# Reading a nanobody interface on a HEAT repeat protein

The target, a HEAT repeat domain-containing protein from a Dehalococcoidia bacterium: MKDIAELTKQLGEKDSGMRRSAAELLGSTADETVIDALIPVLKDENRFVRQEAVLALKKIGGSRAAEHLTQALNTEKNEFVRDFIKMALERLQSKESASS

The starting nanobody: QVQLVESGGGSVQAGGSLRLSCAASGVTGSLLFMGWFRQAPGKQREFVAAINVKTGRTYYADSVKGRFTITRDNAKNTMYLQMDSLKPEDTAVYYCNAYVYDEDYGVREYWGQGTQVTVSS

In silico complex, binder last:
Amino acid sequence: MKDIAELTKQLGEKDSGMRRSAAELLGSTADETVIDALIPVLKDENRFVRQEAVLALKKIGGSRAAEHLTQALNTEKNEFVRDFIKMALERLQSKESASS
Amino acid sequence: QVQLVESGGGSVQAGGSLRLSCAASGVTGSLLFMGWFRQAPGKQREFVAAINVKTGRTYYADSVKGRFTITRDNAKNTMYLQMDSLKPEDTAVYYCNAYVYDEDYGVREYWGQGTQVTVSS
Repeated sequence: MKDIAELTKQLGEKDSGMRRSAAELLGSTADETVIDALIPVLKDENRFVRQEAVLALKKIGGSRAAEHLTQALNTEKNEFVRDFIKMALERLQSKESASS
Repeated sequence: QVQLVESGGGSVQAGGSLRLSCAASGVTGSLLFMGWFRQAPGKQREFVAAINVKTGRTYYADSVKGRFTITRDNAKNTMYLQMDSLKPEDTAVYYCNAYVYDEDYGVREYWGQGTQVTVSS
């Protein structure tokens, strides 16, 4: 099992499948400390890596994740990924309300 | 658990048509997006088409726009991909995928087993 430091290094791999896998696994840690590592992944050249970063941030949750997802809408040009971000933001608000 | 079952693949001559189906079963949460990806031999898996379940908005890769049409039957949780004007370049294994929201587990991604589409020149 790779730890957070190893997964963060994997986010820089040439192969987009490896970058996507790292983002998924980092999101599964449910650890807010990985948010900083995921922020630049929201601008990855590969749309599927960007989608995985969105899912990872949504899974971690919290106001920092929501803030960075909102900012990603300002720069994301792919229409599906934009709607994917909007869905993640909507679910973050719903999850936070349900758990309160 | 959620299962995605593709059908409708096969062999066809260039210029022909095929219709793929993807049936989603075991969905206990909210079905958010459904889509199609494909993987040709020696290539990376690539996006083909998707549909936003809530809004009905559709999305297409440039390479298939105008030739492929994605639709959905809300009553059956079944998505369709009508593939017209097929080209040898469309030869690939086509995978259905879906994003499902569950209040306890969040958004989860599911994949089908794939269905082969072969287009002969």

The site is helical, with target Phe80, Phe84 and Met87 flanked by acidic Glu79 and Asp83 and basic Arg20, Lys58 and Arg91. All three nanobody binding loops (CDRs) reach it, as does the framework. Every structure and binding effect here is computed, not measured. Substitutions are always in the nanobody, and numbering is sequential along each chain.

## CDR2 and CDR3 across the helices

Q: Nanobody Tyr59 lies against target Glu79, Phe80 and Asp83, hydrogen-bonding to the last. Does p.Tyr59Lys improve predicted binding over the start?

A: No, it declines, and no reliable pose emerges. A positive charge near two acids apparently cannot replace the ring and hydroxyl.

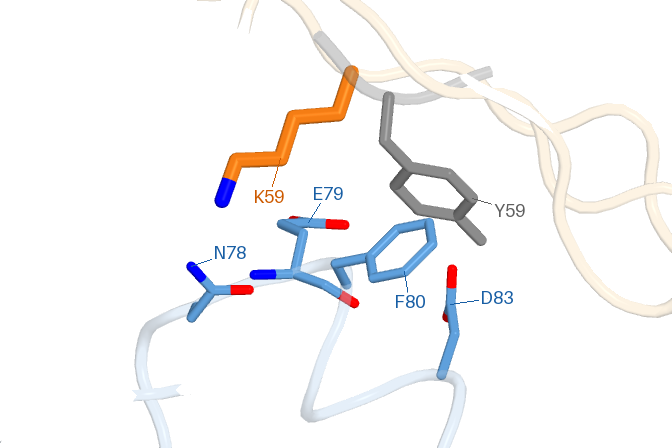
p.Tyr59Lys near target Glu79, Phe80 and Asp83, with the old side chain gray, the new one orange and target residues blue. Only one of the repeated predictions is pictured each time, with dashes for its possible hydrogen bonds; the text goes by what most predictions agree on, which may be fewer bonds.

Q: Tyr101 rests on target Arg91. How does p.Tyr101Trp look for binding?

A: Promising: predicted binding improves, making this the running best. Tryptophan keeps the contact, and its larger ring probably offers the arginine more surface.

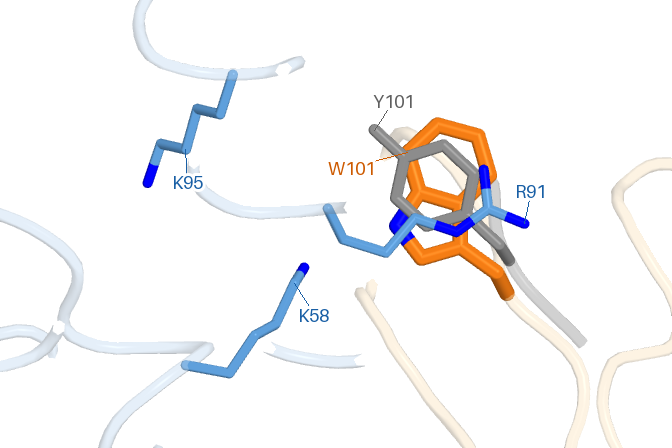
p.Tyr101Trp near target Lys58, Arg91 and Lys95.

Q: Besides Tyr59's contacts, Arg57 forms salt bridges with target Glu79 and Asp83, Tyr99 meets target Gln51 and Phe84, and Glu109 pairs with target Arg20. Should we expect p.Arg57Leu + p.Tyr59Pro + p.Tyr99Glu + p.Glu109Ser to change binding?

A: Yes, much for the worse in the prediction. The pose becomes uncertain, and no single substitution can be blamed.

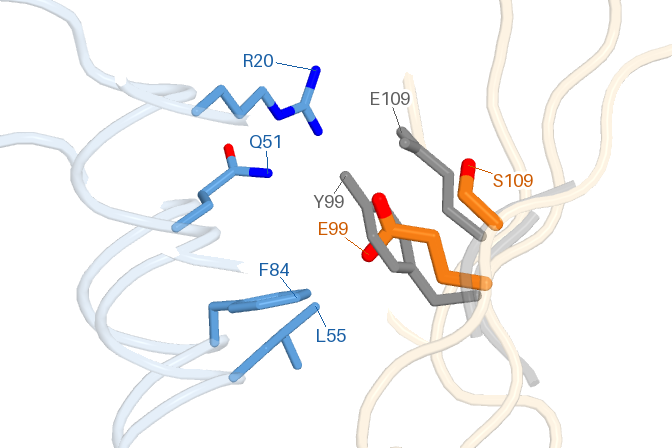
p.Tyr99Glu + p.Glu109Ser overlaid on the earlier pose, near target Arg20, Gln51 and Phe84.

Q: Ala50 and Tyr59 touch target Phe80, Trp101 target Arg91, and Glu109 target Arg20. If the running best acquires p.Ala50Met + p.Tyr59Lys + p.Trp101Tyr + p.Glu109His, where does predicted binding move?

A: Sharply downward, with no dependable pose. This repeats the unfavorable Lys59 and undoes the tryptophan gain, obscuring the other effects.

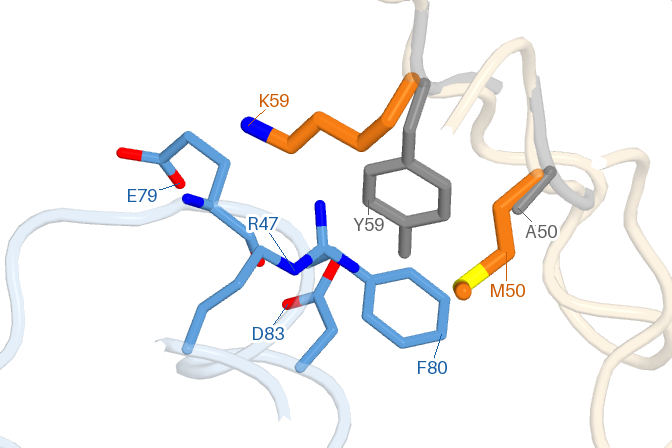
p.Ala50Met + p.Tyr59Lys overlaid on the earlier pose, near target Arg47, Phe80 and Asp83.

Q: Tyr59 hydrogen-bonds to target Asp83, and Trp101 leans on target Arg91. Is p.Tyr59Phe + p.Trp101Arg modelled as tighter or looser?

A: Far looser, and the model cannot place it confidently. Losing the hydroxyl and setting arginine against arginine could both hurt.

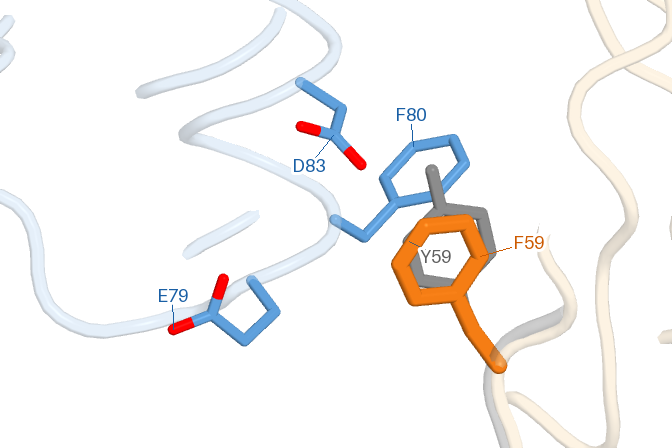
p.Tyr59Phe overlaid on the earlier pose, near target Glu79, Phe80 and Asp83.

Q: Arg57 bridges target Glu79 and Asp83, while Gly106 grazes target Lys58. Does p.Arg57Asn + p.Gly106Asn improve or worsen predicted binding?

A: It improves it greatly and becomes the running best. Asn57 only brushes target Asp83, and Asn106 target Lys59. However, nanobody Asn52 gains a hydrogen bond to target Asp83, and Tyr105's backbone gains one to target Lys58. The loops may settle better, though neither substitution can take sole credit.

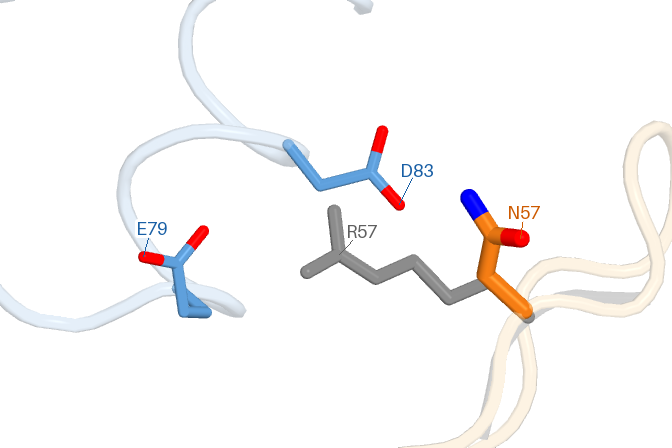
p.Arg57Asn near target Glu79 and Asp83.

## The basic patch and the Asp83 hydrogen bond

Q: Asp104 has no lasting target contact, and Tyr105 holds target Lys58 through its backbone. Does p.Asp104Asn + p.Tyr105Asp improve predicted binding over the running best?

A: No, it declines steeply. Asn104 stays unengaged, while Asp105 keeps the backbone bond and adds salt bridges to target Lys58 and Arg91. These contacts do not explain the loss.

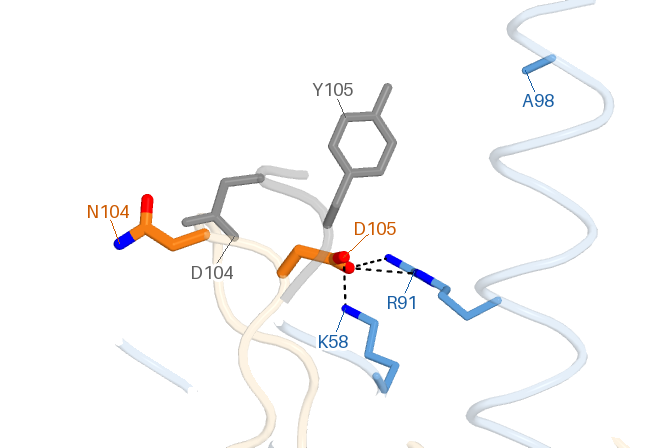
p.Asp104Asn + p.Tyr105Asp near target Lys58 and Arg91.

Q: Tyr59 donates its hydrogen bond to target Asp83. How does p.Tyr59Phe look alone?

A: Poor; predicted binding deteriorates badly. The ring keeps its packing, but the hydrogen bond disappears, and nanobody Phe33 loses target Met87. The hydroxyl probably helps fix the nanobody's position.

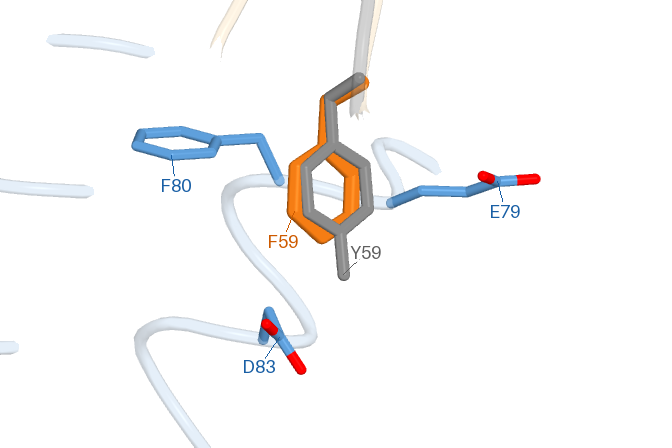
p.Tyr59Phe near target Glu79, Phe80 and Asp83.

Q: Tyr105's link to target Lys58 is through the backbone. Should we expect p.Tyr105Asp alone to leave binding intact?

A: No, the prediction is much worse. Aspartate keeps that link, bridges target Lys58 and Arg91 and packs against the latter, but nanobody Val107 loses target Met87. Exposed salt bridges may not repay a disturbed loop in this background.

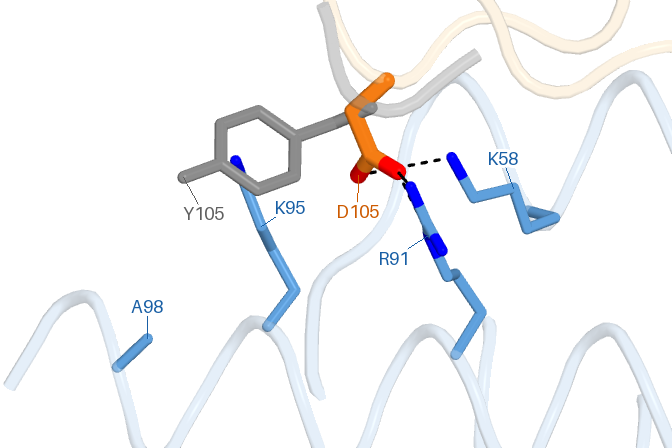
p.Tyr105Asp near target Lys58, Arg91 and Lys95.

## CDR1 and the CDR3 tip

Q: Gly29 makes no steady contact with the target. If the running best acquires p.Gly29Ser, which way does predicted binding go?

A: Downward. Serine makes no steady contact either, so the interface offers no explanation.

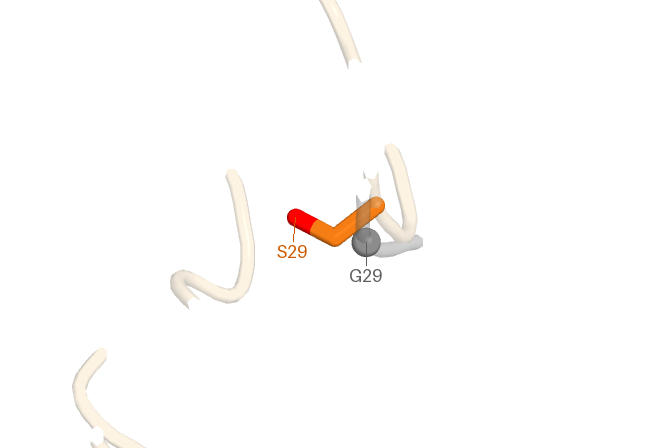
p.Gly29Ser, with no target residue close enough to draw.

Q: Leu32 sits against target Met87. Is the p.Leu32Ile variant predicted to bind tighter or looser?

A: Much looser, although the contact survives. Isoleucine branches closer to the backbone, which may fit this version of the loops poorly.

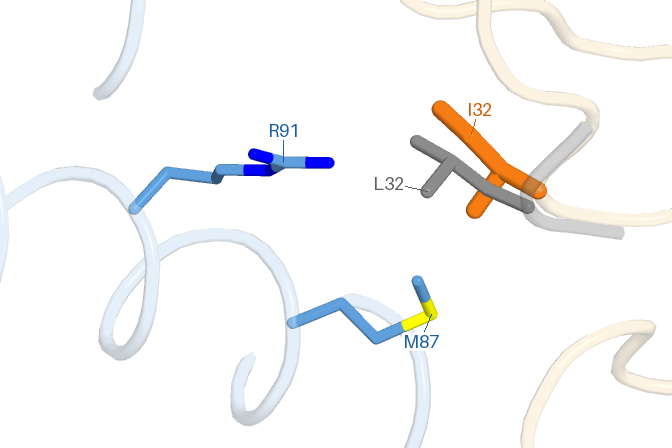
p.Leu32Ile near target Met87 and Arg91.

Q: Gly29 is unengaged, and Tyr105's backbone binds target Lys58. Does p.Gly29Ser + p.Tyr105Asp improve or worsen modelled binding?

A: It worsens it, though less than Asp105 alone. Ser29 remains unengaged, Asp105 now bridges target Lys58, Arg91 and Lys95, and nanobody Asn106 packs against target Lys59. The effects apparently do not simply add.

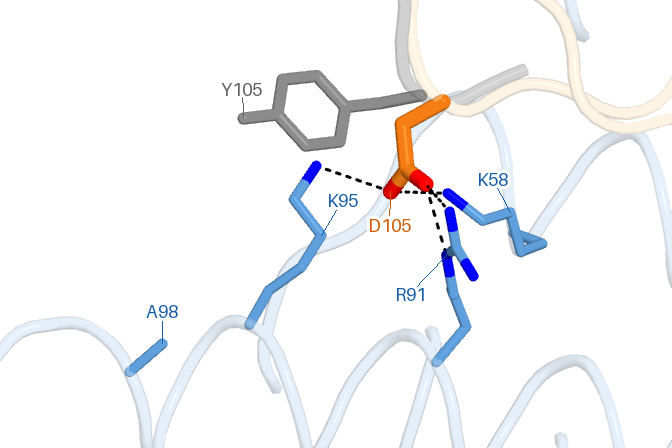
p.Tyr105Asp near target Lys58, Arg91 and Lys95.

Q: With Tyr105 still bonded to target Lys58, does p.Tyr105Val improve predicted binding?

A: No, it drops sharply, leaving no trustworthy pose. Branched valine may distort the backbone that makes this bond.

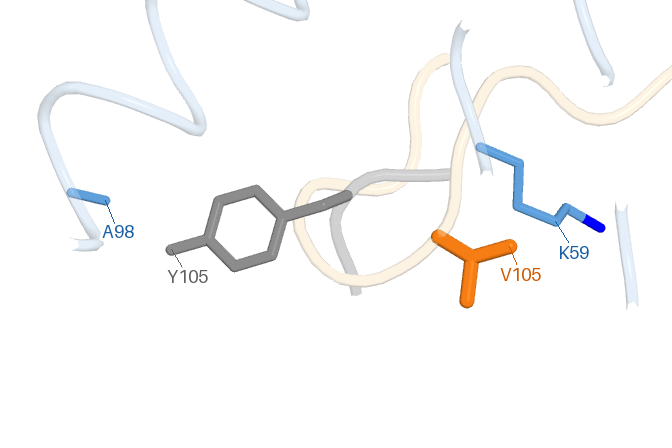
p.Tyr105Val overlaid on the earlier pose, near target Lys59 and Ala98.

## Around Phe80, Phe84 and Met87

Q: Tyr59 spans target Glu79, Phe80 and Asp83, and Glu109 pairs with target Arg20. How does p.Tyr59Arg + p.Glu109Tyr look?

A: Poor; predicted binding falls heavily and the pose is unresolved. Losing either the tyrosine's contacts or the salt bridge could be responsible.

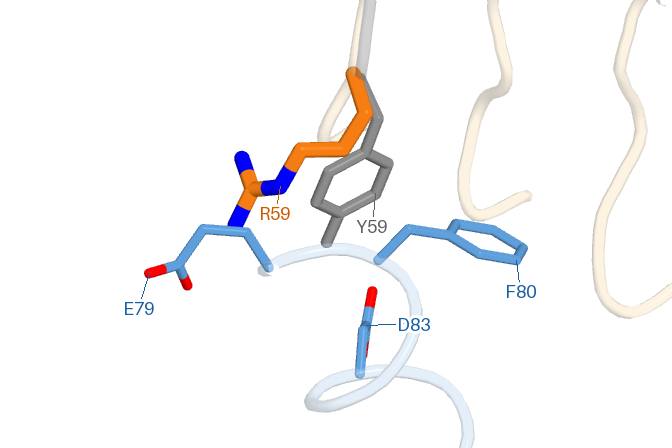
p.Tyr59Arg overlaid on the earlier pose, near target Glu79, Phe80 and Asp83.

Q: Tyr99 hydrogen-bonds to target Gln51 and rests on target Phe84. Should we expect p.Tyr99Asp to change binding?

A: Yes, the prediction is far worse, without a convincing pose. Short, charged aspartate probably neither reaches the glutamine nor suits the phenylalanine's nonpolar face.

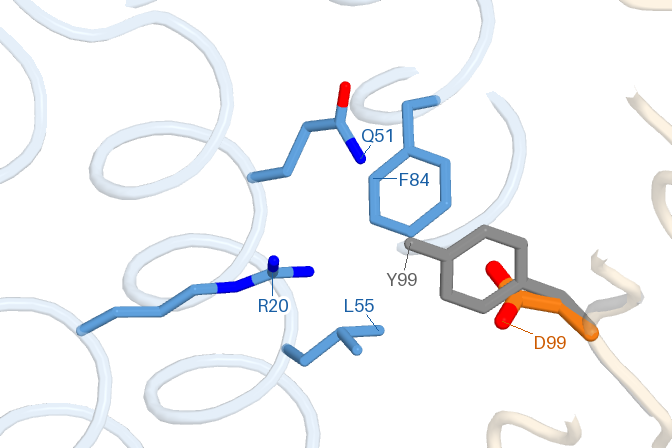
p.Tyr99Asp overlaid on the earlier pose, near target Gln51, Leu55 and Phe84.

Q: Gly29 and Val100 lack steady contacts, Leu32 touches target Met87, and Tyr105's backbone binds target Lys58. If the running best acquires p.Gly29Ser + p.Leu32Ile + p.Val100Ala + p.Tyr105Asp, where does predicted binding move?

A: Upward, giving a new running best. Ser29 and Ala100 stay unengaged, Ile32 keeps target Met87, and Asp105 retains the backbone bond while bridging target Lys58, Arg91 and Lys95. Nanobody Phe47, Trp101 and Asn106 gain packing on target Phe80, Met87 and Lys59, respectively.

Three of these substitutions were unfavorable alone. Smaller Ala100 might let the loops accommodate them, but it is never tested separately, so the gain belongs to the combination.

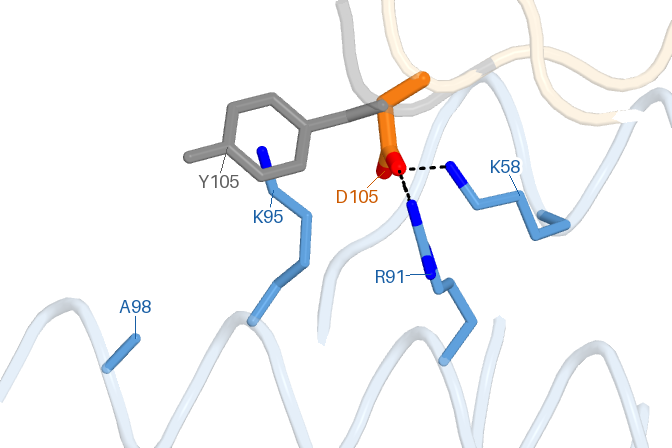
p.Tyr105Asp near target Lys58, Arg91 and Lys95.

Q: Asn57 skims target Asp83, while Tyr59 binds it and covers target Glu79 and Phe80. Is p.Asn57His + p.Tyr59Gln modelled as tighter or looser?

A: Far looser. His57 only grazes the two acids, Gln59 retains just target Phe80, and nanobody Phe47 loses that same residue. The missing tyrosine is a likely cause, though histidine may contribute.

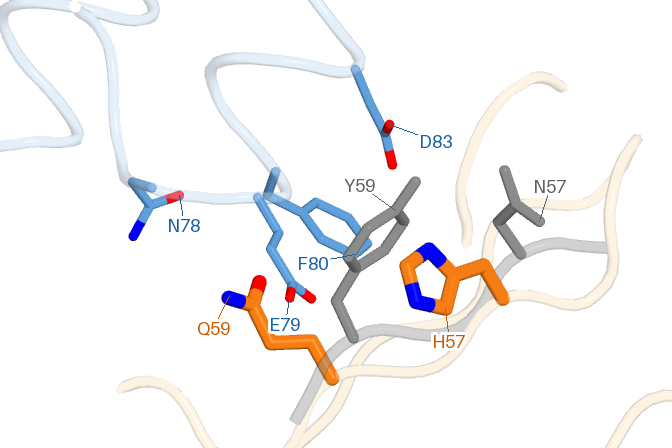
p.Asn57His + p.Tyr59Gln near target Glu79, Phe80 and Asp83.

## What this target wants

The overall best carries p.Gly29Ser + p.Leu32Ile + p.Arg57Asn + p.Val100Ala + p.Tyr101Trp + p.Tyr105Asp + p.Gly106Asn. It has a confidently modelled interface and far better predicted binding than the start.

Its sequence: QVQLVESGGGSVQAGGSLRLSCAASGVTSSLIFMGWFRQAPGKQREFVAAINVKTGNTYYADSVKGRFTITRDNAKNTMYLQMDSLKPEDTAVYYCNAYAWDEDDNVREYWGQGTQVTVSS

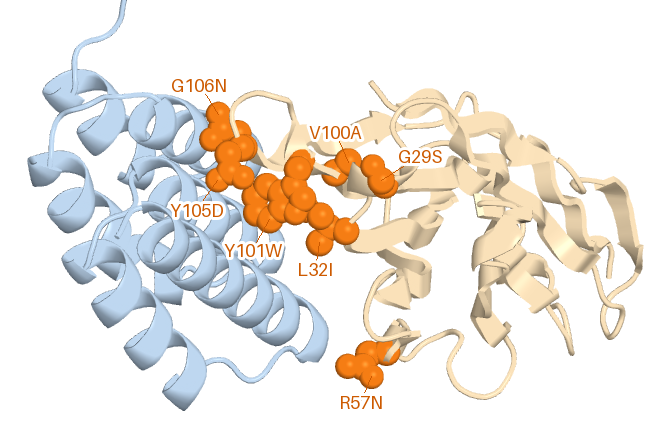
The whole final complex, with the target pale blue, the nanobody pale orange and side chains that differ from the start as orange spheres.

The predictions favor aromatic side chains at three nanobody positions: Tyr59, with its ring on target Phe80 and hydroxyl on target Asp83; Tyr99, against target Gln51 and Phe84; and Trp101, against target Lys58, Met87 and Arg91. Nanobody Ile32, Phe33, Phe37, Phe47, Ala50 and Val107 supply further nonpolar packing.

Around this core, the best model has nanobody Asn52 bonded to target Asp83 and Glu109 paired with target Arg20, though neither is tested alone. Asparagines at nanobody positions 57 and 106 are favored as a pair. Asp105 complements the target's basic patch, but comes out ahead only alongside Ser29, Ile32 and Ala100.

The predictions argue against replacing nanobody Tyr59, putting an acid at 99 or valine at 105, and assuming that extra salt bridges alone will strengthen binding.